Interviewer: What is the target, and where does the binder sit on it?

Designer: It is a VRR-NUC domain-containing protein, possibly just one domain of it. The binder, an antibody Fv, covers a mostly helical surface and its neighboring loops. None of these binders has been made or tested, so every structure and outcome is a computed prediction.

Interviewer: Here is the target sequence: MTTIKEKIPSEHHEQALFVQWFRRTYPGVLIHSIPNGGHRSKSAAVALKVEGTVAGIPDLFIPAWRLWIEMKRIKGGIVSPDQKKIIEYLKSVGYQVIVCKGFLHAKEQIEQFDVKK

And here is the starting Fv: VH: EVQLQESGPSLVKPSQTLSLTCSVTGDSVTSKGWSWIRKFPGNKLEYMGYISKYGVTVYHPSLKSRISITRDTSKNQYYLQLNSVTTEDTATYYCASLDGDVWGAGTTVTVSS VL: DIVLTQSPATLSVTPGDSVSLSCRASQSVIKFFHWYQQKSHESPRLLIKYANVRESGIPSRFSGSGSGTDFTLSINSVETEDFGMYFCQQFTWNSDTFGGGTKLEIK

Predicted starting complex, target first:
Amino acid sequence: MTTIKEKIPSEHHEQALFVQWFRRTYPGVLIHSIPNGGHRSKSAAVALKVEGTVAGIPDLFIPAWRLWIEMKRIKGGIVSPDQKKIIEYLKSVGYQVIVCKGFLHAKEQIEQFDVKK
Amino acid sequence: EVQLQESGPSLVKPSQTLSLTCSVTGDSVTSKGWSWIRKFPGNKLEYMGYISKYGVTVYHPSLKSRISITRDTSKNQYYLQLNSVTTEDTATYYCASLDGDVWGAGTTVTVSS
Amino acid sequence: DIVLTQSPATLSVTPGDSVSLSCRASQSVIKFFHWYQQKSHESPRLLIKYANVRESGIPSRFSGSGSGTDFTLSINSVETEDFGMYFCQQFTWNSDTFGGGTKLEIK
């Protein structure tokens, strides 16, 4: 095979870019990450589950905007069944939830987001 | 199409306040953040500060004691005030969008007796 | 402040040459990094945003690479309209600084 595949940035990388951009663009507006993934031992993963982590909870929350954000890779990101259930629940209790495929998509979505209700 | 235009004096005396206006057309001044940037003789660029879409200001630490950035939503403009100027404040002043994709043409300000 | 060091200060080339411009940050800026072009008597023009994303309307001969501290702007087959000043910018954590510029001039 002569084609060199481009590396696809991880969703952690894209999330970090987005959070930095958000903090610069909206100083004073809190954005909070939810620790719900990453490499962990089985004992650490079990401890987090008993401490209240929930499979499928979105990655980021902006309290003042009542907005949850799920960050996916630029390509190949899929909303799992657990994520879909949690997203539907959050919407049913009055939050907005967006699913973004990378930093640039998230930036565009946030720039279009209407905070006034 | 978003356009930015700087206006203000071309000559200011030392110790006075430099006041510049940026007029925004094609977009609302409250739709995004807006910056002031200056270019000194010798091609050195300095980021002075910005005002967010919600009116929160962020200033370069070296200017914090004498800079003010404000806006007027009814006129769709934002402003720079720089107090106590010296000849070292002689520069071309630009307004720009926070993302850097839109710039004004720049206005040259000379600080001289 | 984070210092951006651009090299070379001047680059003399013939149209059709391919060139690389360097910008080095004194500490990591991840990808919060832009490239601008400024021609004589014009305002700066955004070329490359977030280290490697070409701005809309910028010719494909321009590309950016790097992350962290070492960044490169590449121009494949320089055209006569490309001569001018090139600046890098970083904007991390309430720090926003520009490099000293690289002048691209005709040989």
């Amino acid at each position: 095979m002569t084609t060199i595949k481009e590396k696809i940035p991880s969703e952690h990388h894209e999330q970090a870019l987005f959070v930095q951009w958000f903090r610069r663009t909206y100083p004073g507006v809190l954005i909070h990450s939810i620790p719900n993934g990453g490499h962990r031992s089985k004992s650490a993963a079990v401890a987090l589950k008993v401490e209240g982590t929930v499979a499928g909870i979105p990655d980021l929350f902006i309290p003042a905007w009542r907005l949850w954000i799920e960050m996916k890779r630029i390509k190949g990101g899929i909303v799992s069944p657990d994520q879909k259930k949690i997203i539907e629940y959050l919407k049913s209790v009055g939050y907005q939830v967006i699913v973004c495929k990378g930093f640039l998509h998230a930036k565009e979505q946030i720039e279009q987001f209407d905070v006034k209700k | 199409e978003v356009q930015l235009q700087e206006s203000g004096p071309s000559l200011v005396k030392p110790s006075q306040t430099l006041s510049l206006t940026c007029s925004v057309t094609g977009d609302s001044v409250t739709s995004k953040g807006w910056s002031w940037i200056r270019k000194f003789p010798g091609n050195k660029l300095e980021y002075m500060g910005y005002i967010s879409k919600y009116g929160v200001t962020v200033y370069h630490p070296s200017l914090k004691s004498r800079i003010s950035i404000t806006r007027d939503t009814s006129k769709n403009q934002y402003y720079l005030q720089l107090n106590s100027v010296t000849t070292e404040d002689t520069a071309t002043y630009y307004c720009a969008s926070l993302d850097g994709d839109v710039w004004g043409a720049g206005t040259t300000v000379t600080v001289s007796s | 402040d984070i210092v951006l060091t651009q090299s070379p200060a001047t680059l003399s080339v013939t149209p059709g040459d391919s060139v690389s411009l360097s910008c080095r940050a004194s500490q990591s800026v991840i990808k919060f990094f832009h490239w601008y072009q400024q021609k004589s008597h014009e305002s700066p023009r955004l070329l490359i945003k977030y280290a490697n994303v070409r701005e809309s309307g910028i010719p494909s001969r321009f590309s950016g690479s790097g992350s962290g501290t070492d960044f490169t702007l590449s121009i494949n087959s320089v055209e006569t309209e490309d001569f001018g000043m090139y600046f890098c910018q970083q904007f991390t954590w309430n720090s926003d600084t520009f490099g000293g510029g690289t002048k691209l001039e005709i040989k």

How do we refer to positions?

Designer: Numbering is sequential along each chain. Binder residues carry HC for the heavy chain (VH) or LC for the light chain (VL), and residues without a chain label are the target's. Each variant is compared with the reference, the best design so far.

Interviewer: Does LC F32->H strengthen or weaken the complex?

Designer: Neither, by prediction, so the reference stays. In CDR-L1, LC F32 packs against L17 and Q20. Histidine keeps both contacts, reaches W21 and hydrogen-bonds to the L17 backbone. LC I30 also settles against L17, while HC L98 loses T25. The new bond may only repay the cost of burying a more polar ring.

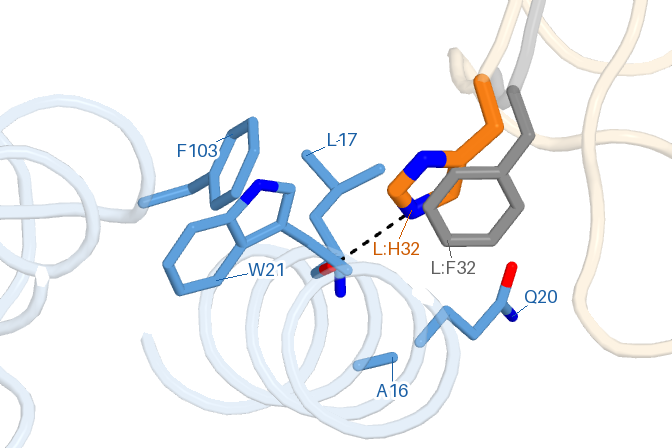
LC F32->H beside L17, Q20 and W21, with the old side chain gray, the new one orange and target residues blue. Each close-up shows one of several predicted models, with close polar atoms joined by dashes; the text follows the consensus of the predictions, so the two can differ.

Interviewer: I'm deciding whether to order HC L98->Y with LC F91->I. Does it bind better or worse?

Designer: Far worse; predicted binding drops. HC L98 in CDR-H3 rests on R24 and T25, and LC F91 in CDR-L3 also lies against R24. The variant has no reliable placement on the target. Adding bulk on one side of the arginine and removing a ring on the other could each spoil the fit.

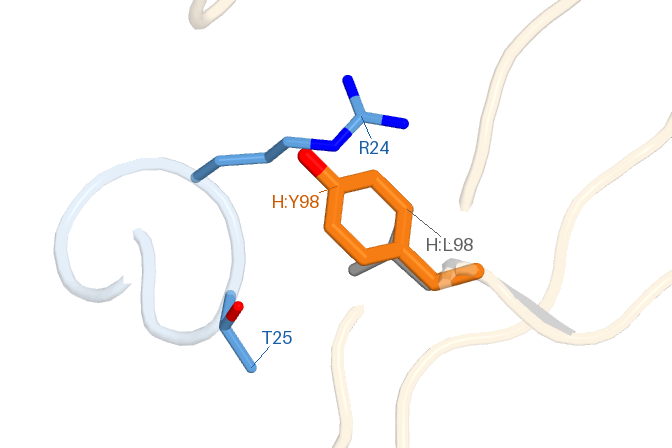
HC L98->Y near R24 and T25, overlaid on the earlier pose.

Interviewer: Does HC Y54->F with LC D96->W weaken or strengthen binding?

Designer: Neither; modelled binding is steady, and the pair is left behind. At HC 54 in CDR-H2, phenylalanine keeps tyrosine's packing on Y26 and W65 and adds V115. In CDR-L3, LC D96 gives up its salt bridge to R24, which tryptophan only grazes. A gain and a loss may be cancelling.

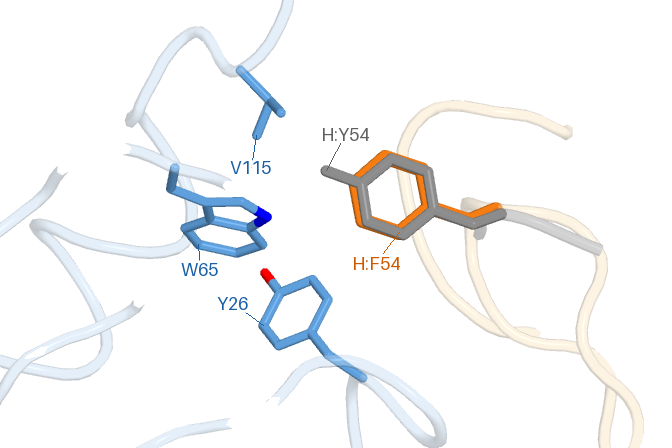
HC Y54->F among Y26, W65 and V115.

Interviewer: Does LC I30->V with LC W93->E outperform the reference?

Designer: Yes, it is predicted to, and it becomes the new reference. LC 30 in CDR-L1 only brushes H13 and L17, before and after. LC W93 in CDR-L3 packs on R23, whereas glutamate makes just faint contact with Q20 and R23. These contacts don't explain the gain. An acid near an arginine is plausibly favorable, but neither substitution is isolated.

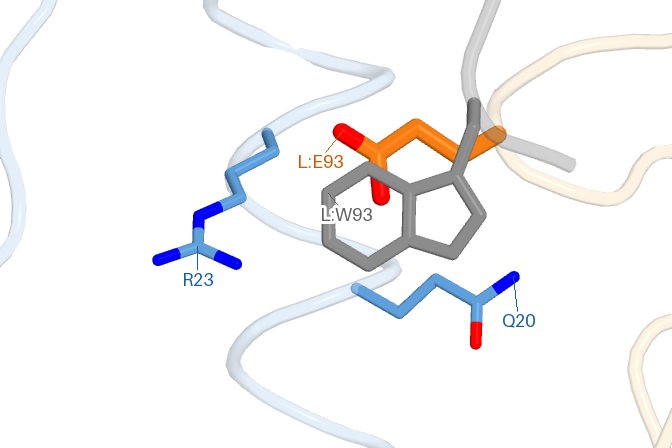
LC W93->E beside Q20 and R23.

Interviewer: I only have budget for variants that improve binding. Does HC S52->W qualify?

Designer: It doesn't; predicted binding goes down sharply. HC S52 in CDR-H2 sits against P27, and with tryptophan no convincing complex forms. The proline probably lies too close to leave room for a large, rigid ring system.

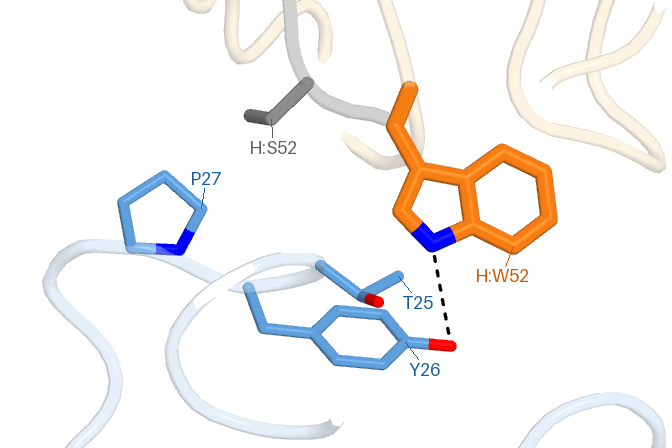
HC S52->W near T25, Y26 and P27.

Interviewer: Explain whether HC K53->M with LC F32->W gains or loses affinity.

Designer: It loses a great deal of predicted affinity. HC K53 in CDR-H2 lies along Y26, and LC F32 against L17 and Q20. The variant's position is too uncertain to read new contacts. Methionine removes a charge and tryptophan may crowd the helix; either could be responsible.

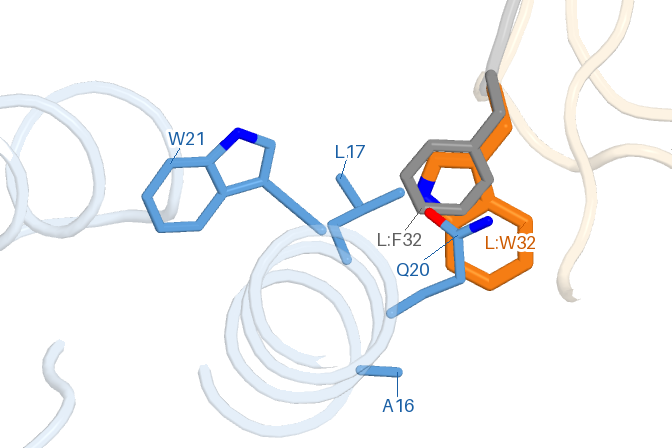
LC F32->W beside A16, L17, Q20 and W21.

Interviewer: Does HC Y54->H with HC D99->L strengthen or weaken the complex?

Designer: It weakens the modelled complex severely, leaving no dependable pose. In this reference HC Y54 packs on Y26, V29 and W65, a greasy patch that histidine may suit less well. HC D99 in CDR-H3 forms a salt bridge with K107, though it also sits near the like-charged E111. Leucine would remove both the attraction and the repulsion. The blame can't be divided.

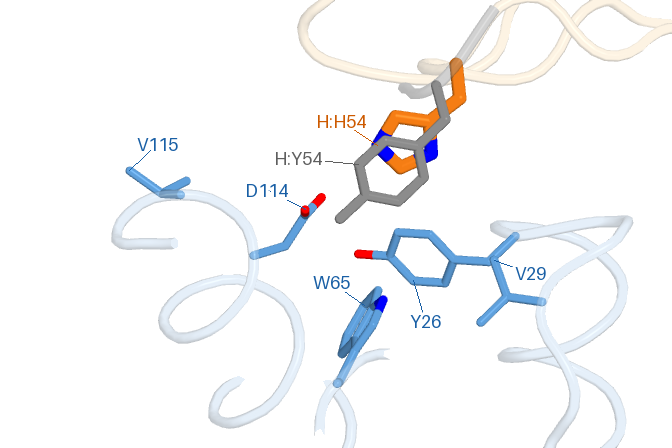
HC Y54->H near Y26, V29 and W65.

Interviewer: Suppose I order HC L98->E with LC D96->I. Better or worse?

Designer: Much worse in the prediction, with no settled binding position. HC L98, here resting on T25, becomes a charged residue that may be costly to bury. LC D96 loses the carboxylate that pairs with R24. Evidently a new acid nearby doesn't rescue this combination.

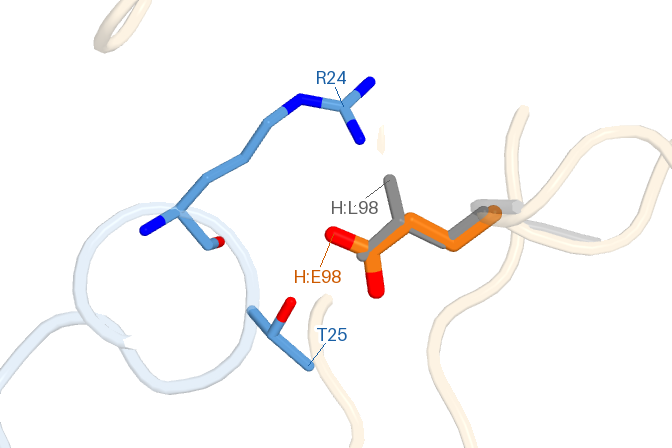
HC L98->E near R24 and T25, overlaid on the earlier pose.

Interviewer: Does LC D96->W alone weaken or strengthen binding?

Designer: It weakens predicted binding drastically. Tryptophan cannot form the salt bridge to R24, and the Fv no longer finds a clear pose. Yet the same substitution is tolerated alongside HC Y54->F in the starting design. Perhaps that phenylalanine compensates, or perhaps the interface depends more on the salt bridge once LC W93 is gone.

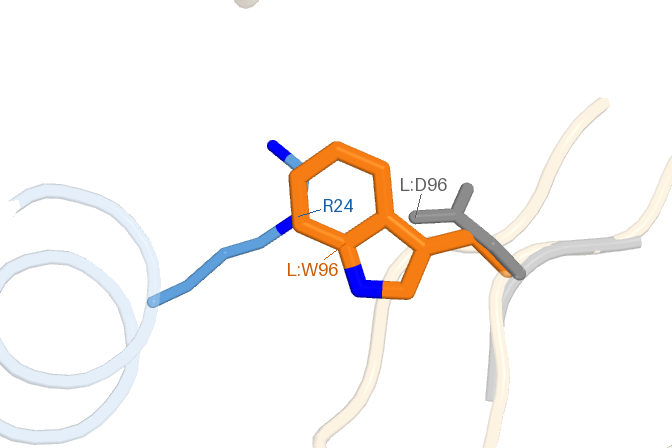
LC D96->W beside R24, overlaid on the earlier pose.

Interviewer: Does HC Y50->S with HC Y54->S outperform the reference?

Designer: No, it is predicted to underperform badly and has no trustworthy placement. HC Y50 in CDR-H2 packs on R24 and hydrogen-bonds to its backbone, while HC Y54 covers Y26, V29 and W65. Serine retains a hydroxyl but lacks the reach and surface of tyrosine, so both sites probably open up.

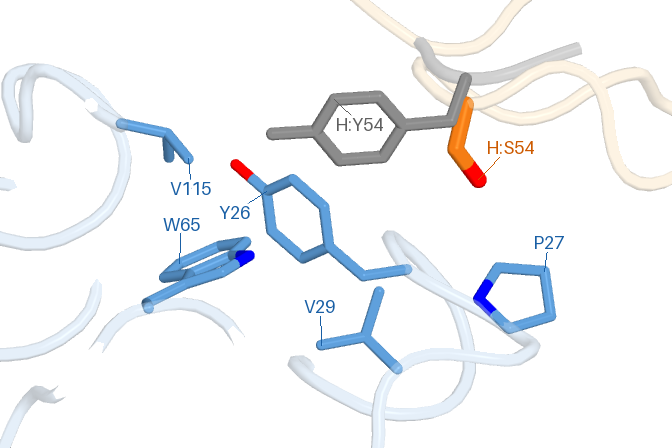
HC Y54->S near Y26, V29 and W65.

Interviewer: If I only pay for improvements, does LC K31->E qualify?

Designer: It doesn't; predicted binding is flat, so lysine stays. LC K31 in CDR-L1 just skims L17, while glutamate hydrogen-bonds to H13. This is probably an exposed position, where water competes for such a bond and even a charge reversal matters little.

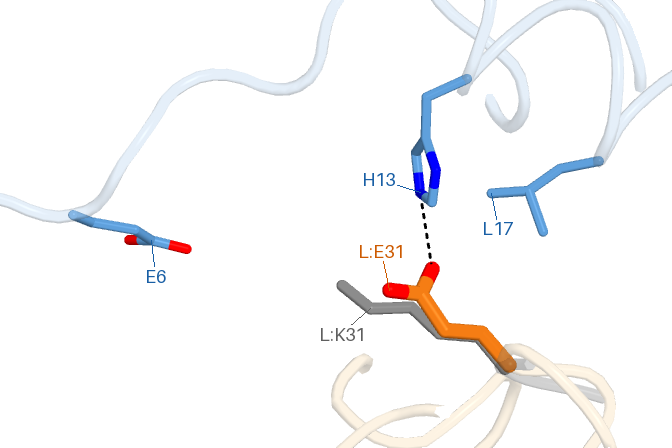
LC K31->E near E6, H13 and L17.

Interviewer: Does HC V56->I gain or lose affinity against the reference?

Designer: It loses predicted affinity. Both residues pack on P27 from CDR-H2, so the contacts don't explain the loss. The fit around the proline may be too snug for an extra carbon.

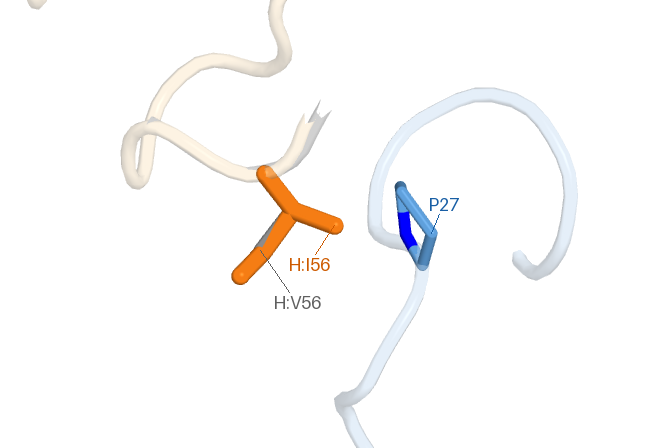
HC V56->I beside P27.

Interviewer: Does LC F32->K strengthen or weaken the complex?

Designer: It weakens it greatly, and the prediction no longer settles on a pose. Phenylalanine's packing on L17 and Q20 would fall to a charged side chain. Since histidine is tolerated here, the likely problem is burying a full positive charge, more than polarity itself.

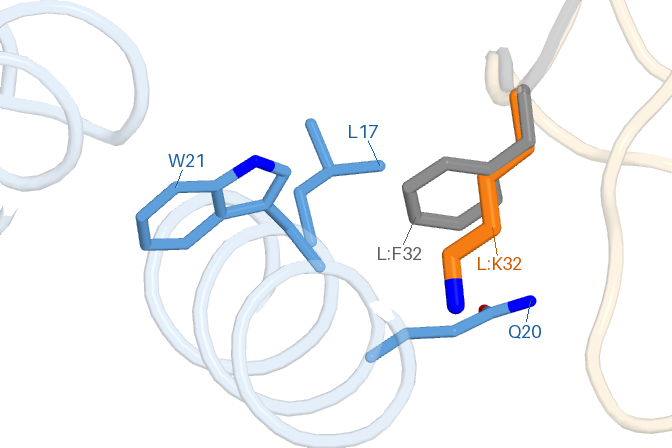
LC F32->K near L17, Q20 and W21, overlaid on the earlier pose.

Interviewer: I'm considering ordering LC D96->R. Does it bind better or worse?

Designer: Far worse; expected binding drops, and no credible complex emerges. The aspartate's salt bridge with R24 would give way to two arginines facing each other. Repulsion and added bulk both plausibly contribute.

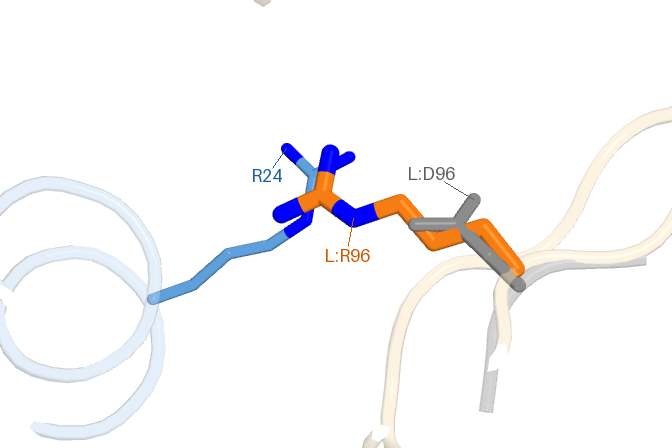
LC D96->R beside R24, overlaid on the earlier pose.

Interviewer: Does HC D99->E with LC F32->M weaken or strengthen binding?

Designer: It strengthens predicted binding, and both substitutions enter the reference. Glutamate keeps the K107 salt bridge, remains near E111 and, being longer, adds a hydrogen bond to W21. Methionine packs on Q20 and W21, where phenylalanine lay on L17 and Q20. Elsewhere, framework residue HC Y47 regains a hydrogen bond to R24 seen in the starting design, and LC Y50 loses L104. Better engagement of W21 is a reasonable explanation, but neither substitution can take sole credit.

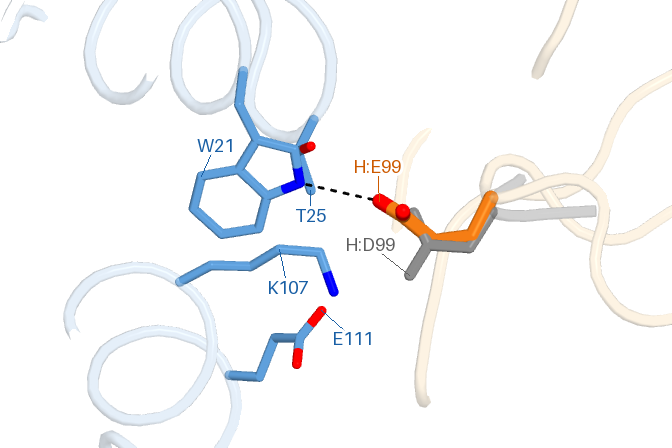
HC D99->E among W21, K107 and E111.

Interviewer: Does LC V30->I outperform the reference?

Designer: Yes, it does in the prediction, and it becomes the reference. Valine now packs on L17, and the restored isoleucine covers both A16 and L17. Across the interface, HC K53 gains packing and a salt bridge with D114, and HC Y54 trades its W65 contact for a hydrogen bond to D114. The extra carbon may help seat the whole Fv. This also suggests that LC W93->E drove the earlier paired gain, although the background has since changed.

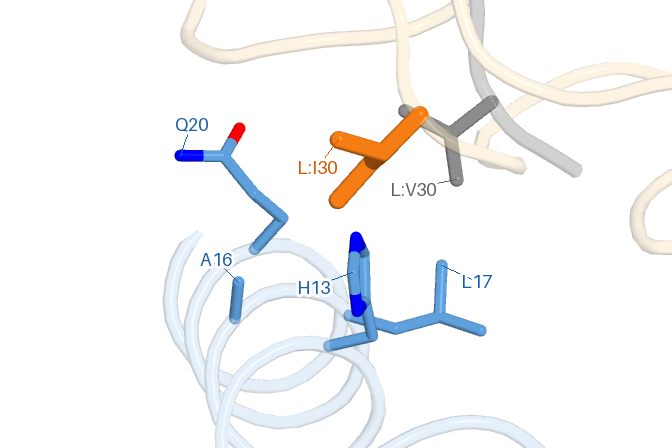
LC V30->I near H13, A16, L17 and Q20.

Interviewer: On a budget for improvements only, does HC L98->I with LC V53->T qualify?

Designer: It doesn't; predicted binding goes down. Isoleucine packs on R24 as leucine does, and in CDR-L2 threonine packs on L104, which valine hardly reaches. However, HC K53 and HC Y54 both let go of D114, and HC Y54 returns to W65. Losing those polar contacts may explain the decline, whichever substitution causes it.

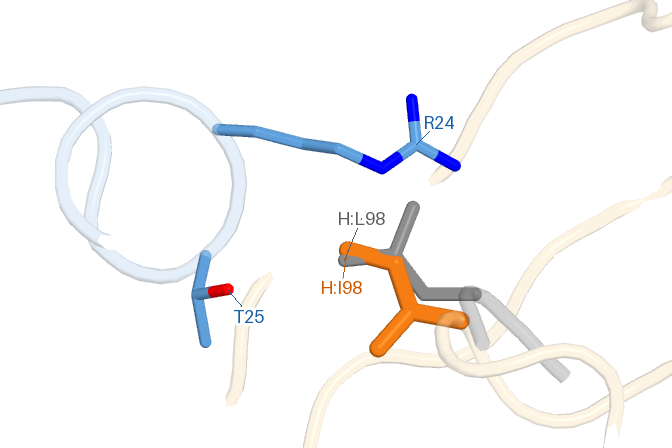
HC L98->I beside R24 and T25.

Interviewer: Does LC E93->D gain or lose affinity?

Designer: Neither; predicted affinity is conserved, and glutamate stays. In this reference LC E93 hydrogen-bonds to Q20, including through a backbone contact, and forms a salt bridge with R23. The shorter aspartate holds no lasting contact, so the contacts don't explain the tie. Nearby negative charge may matter more than exact pairing.

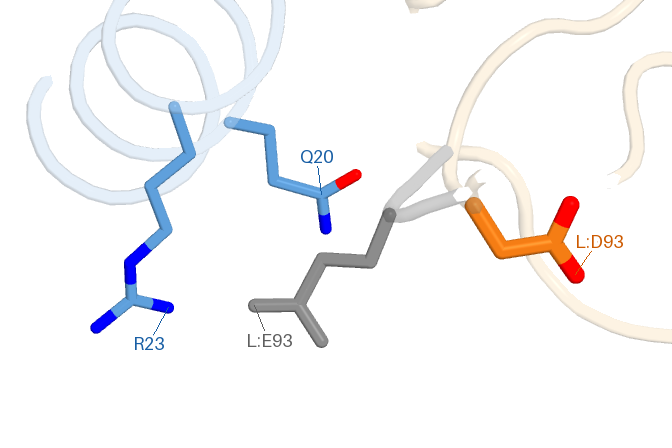
LC E93->D beside Q20 and R23.

Interviewer: Which design is best overall?

Designer: The reference carrying HC D99->E, LC F32->M and LC W93->E, with LC 30 back to isoleucine. It is predicted to bind far better than the starting Fv, with a confidently modelled interface.

Its sequence is: VH: EVQLQESGPSLVKPSQTLSLTCSVTGDSVTSKGWSWIRKFPGNKLEYMGYISKYGVTVYHPSLKSRISITRDTSKNQYYLQLNSVTTEDTATYYCASLEGDVWGAGTTVTVSS VL: DIVLTQSPATLSVTPGDSVSLSCRASQSVIKMFHWYQQKSHESPRLLIKYANVRESGIPSRFSGSGSGTDFTLSINSVETEDFGMYFCQQFTENSDTFGGGTKLEIK

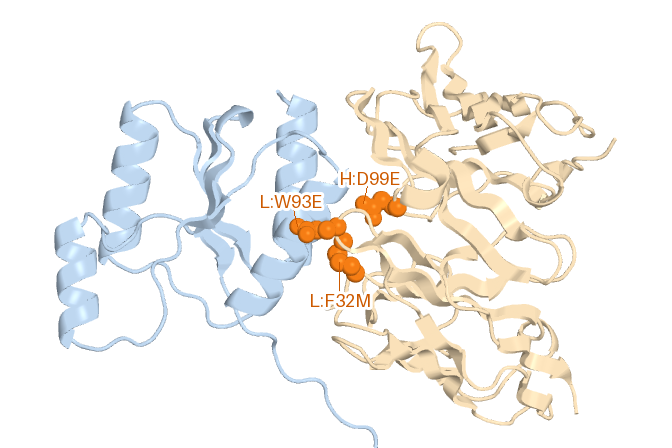
The whole final complex, with the target pale blue, the binder pale orange and side chains that differ from the start as orange spheres.

Interviewer: So what does this target want from a binder?

Designer: The predictions favor a close-fitting enclosure for R24: an acid at LC 96, hydrogen bonds from HC Y47 and HC Y50, and packing from HC Y50, HC L98 and LC F91. They also favor an acid at LC 93, near R23 and Q20, with either length acceptable.

Along the helix from A16 to W21, they favor isoleucine at LC 30 and an uncharged, moderately sized residue at LC 32. Methionine there does best in combination with HC E99, which bonds to W21, although the final model doesn't retain its K107 salt bridge. Around P27, they favor compact residues, serine at HC 52 and valine at HC 56. Next door, HC K53 and an aromatic HC Y54 cover Y26 and reach D114.

What they disfavor is added bulk against P27, lysine at LC 32, and giving up the acid at LC 96, tolerated only in one paired variant. Replacing HC L98 or shrinking the CDR-H2 tyrosines also looks risky, though that evidence comes only from pairs. An extra contact alone is no assurance of better predicted binding.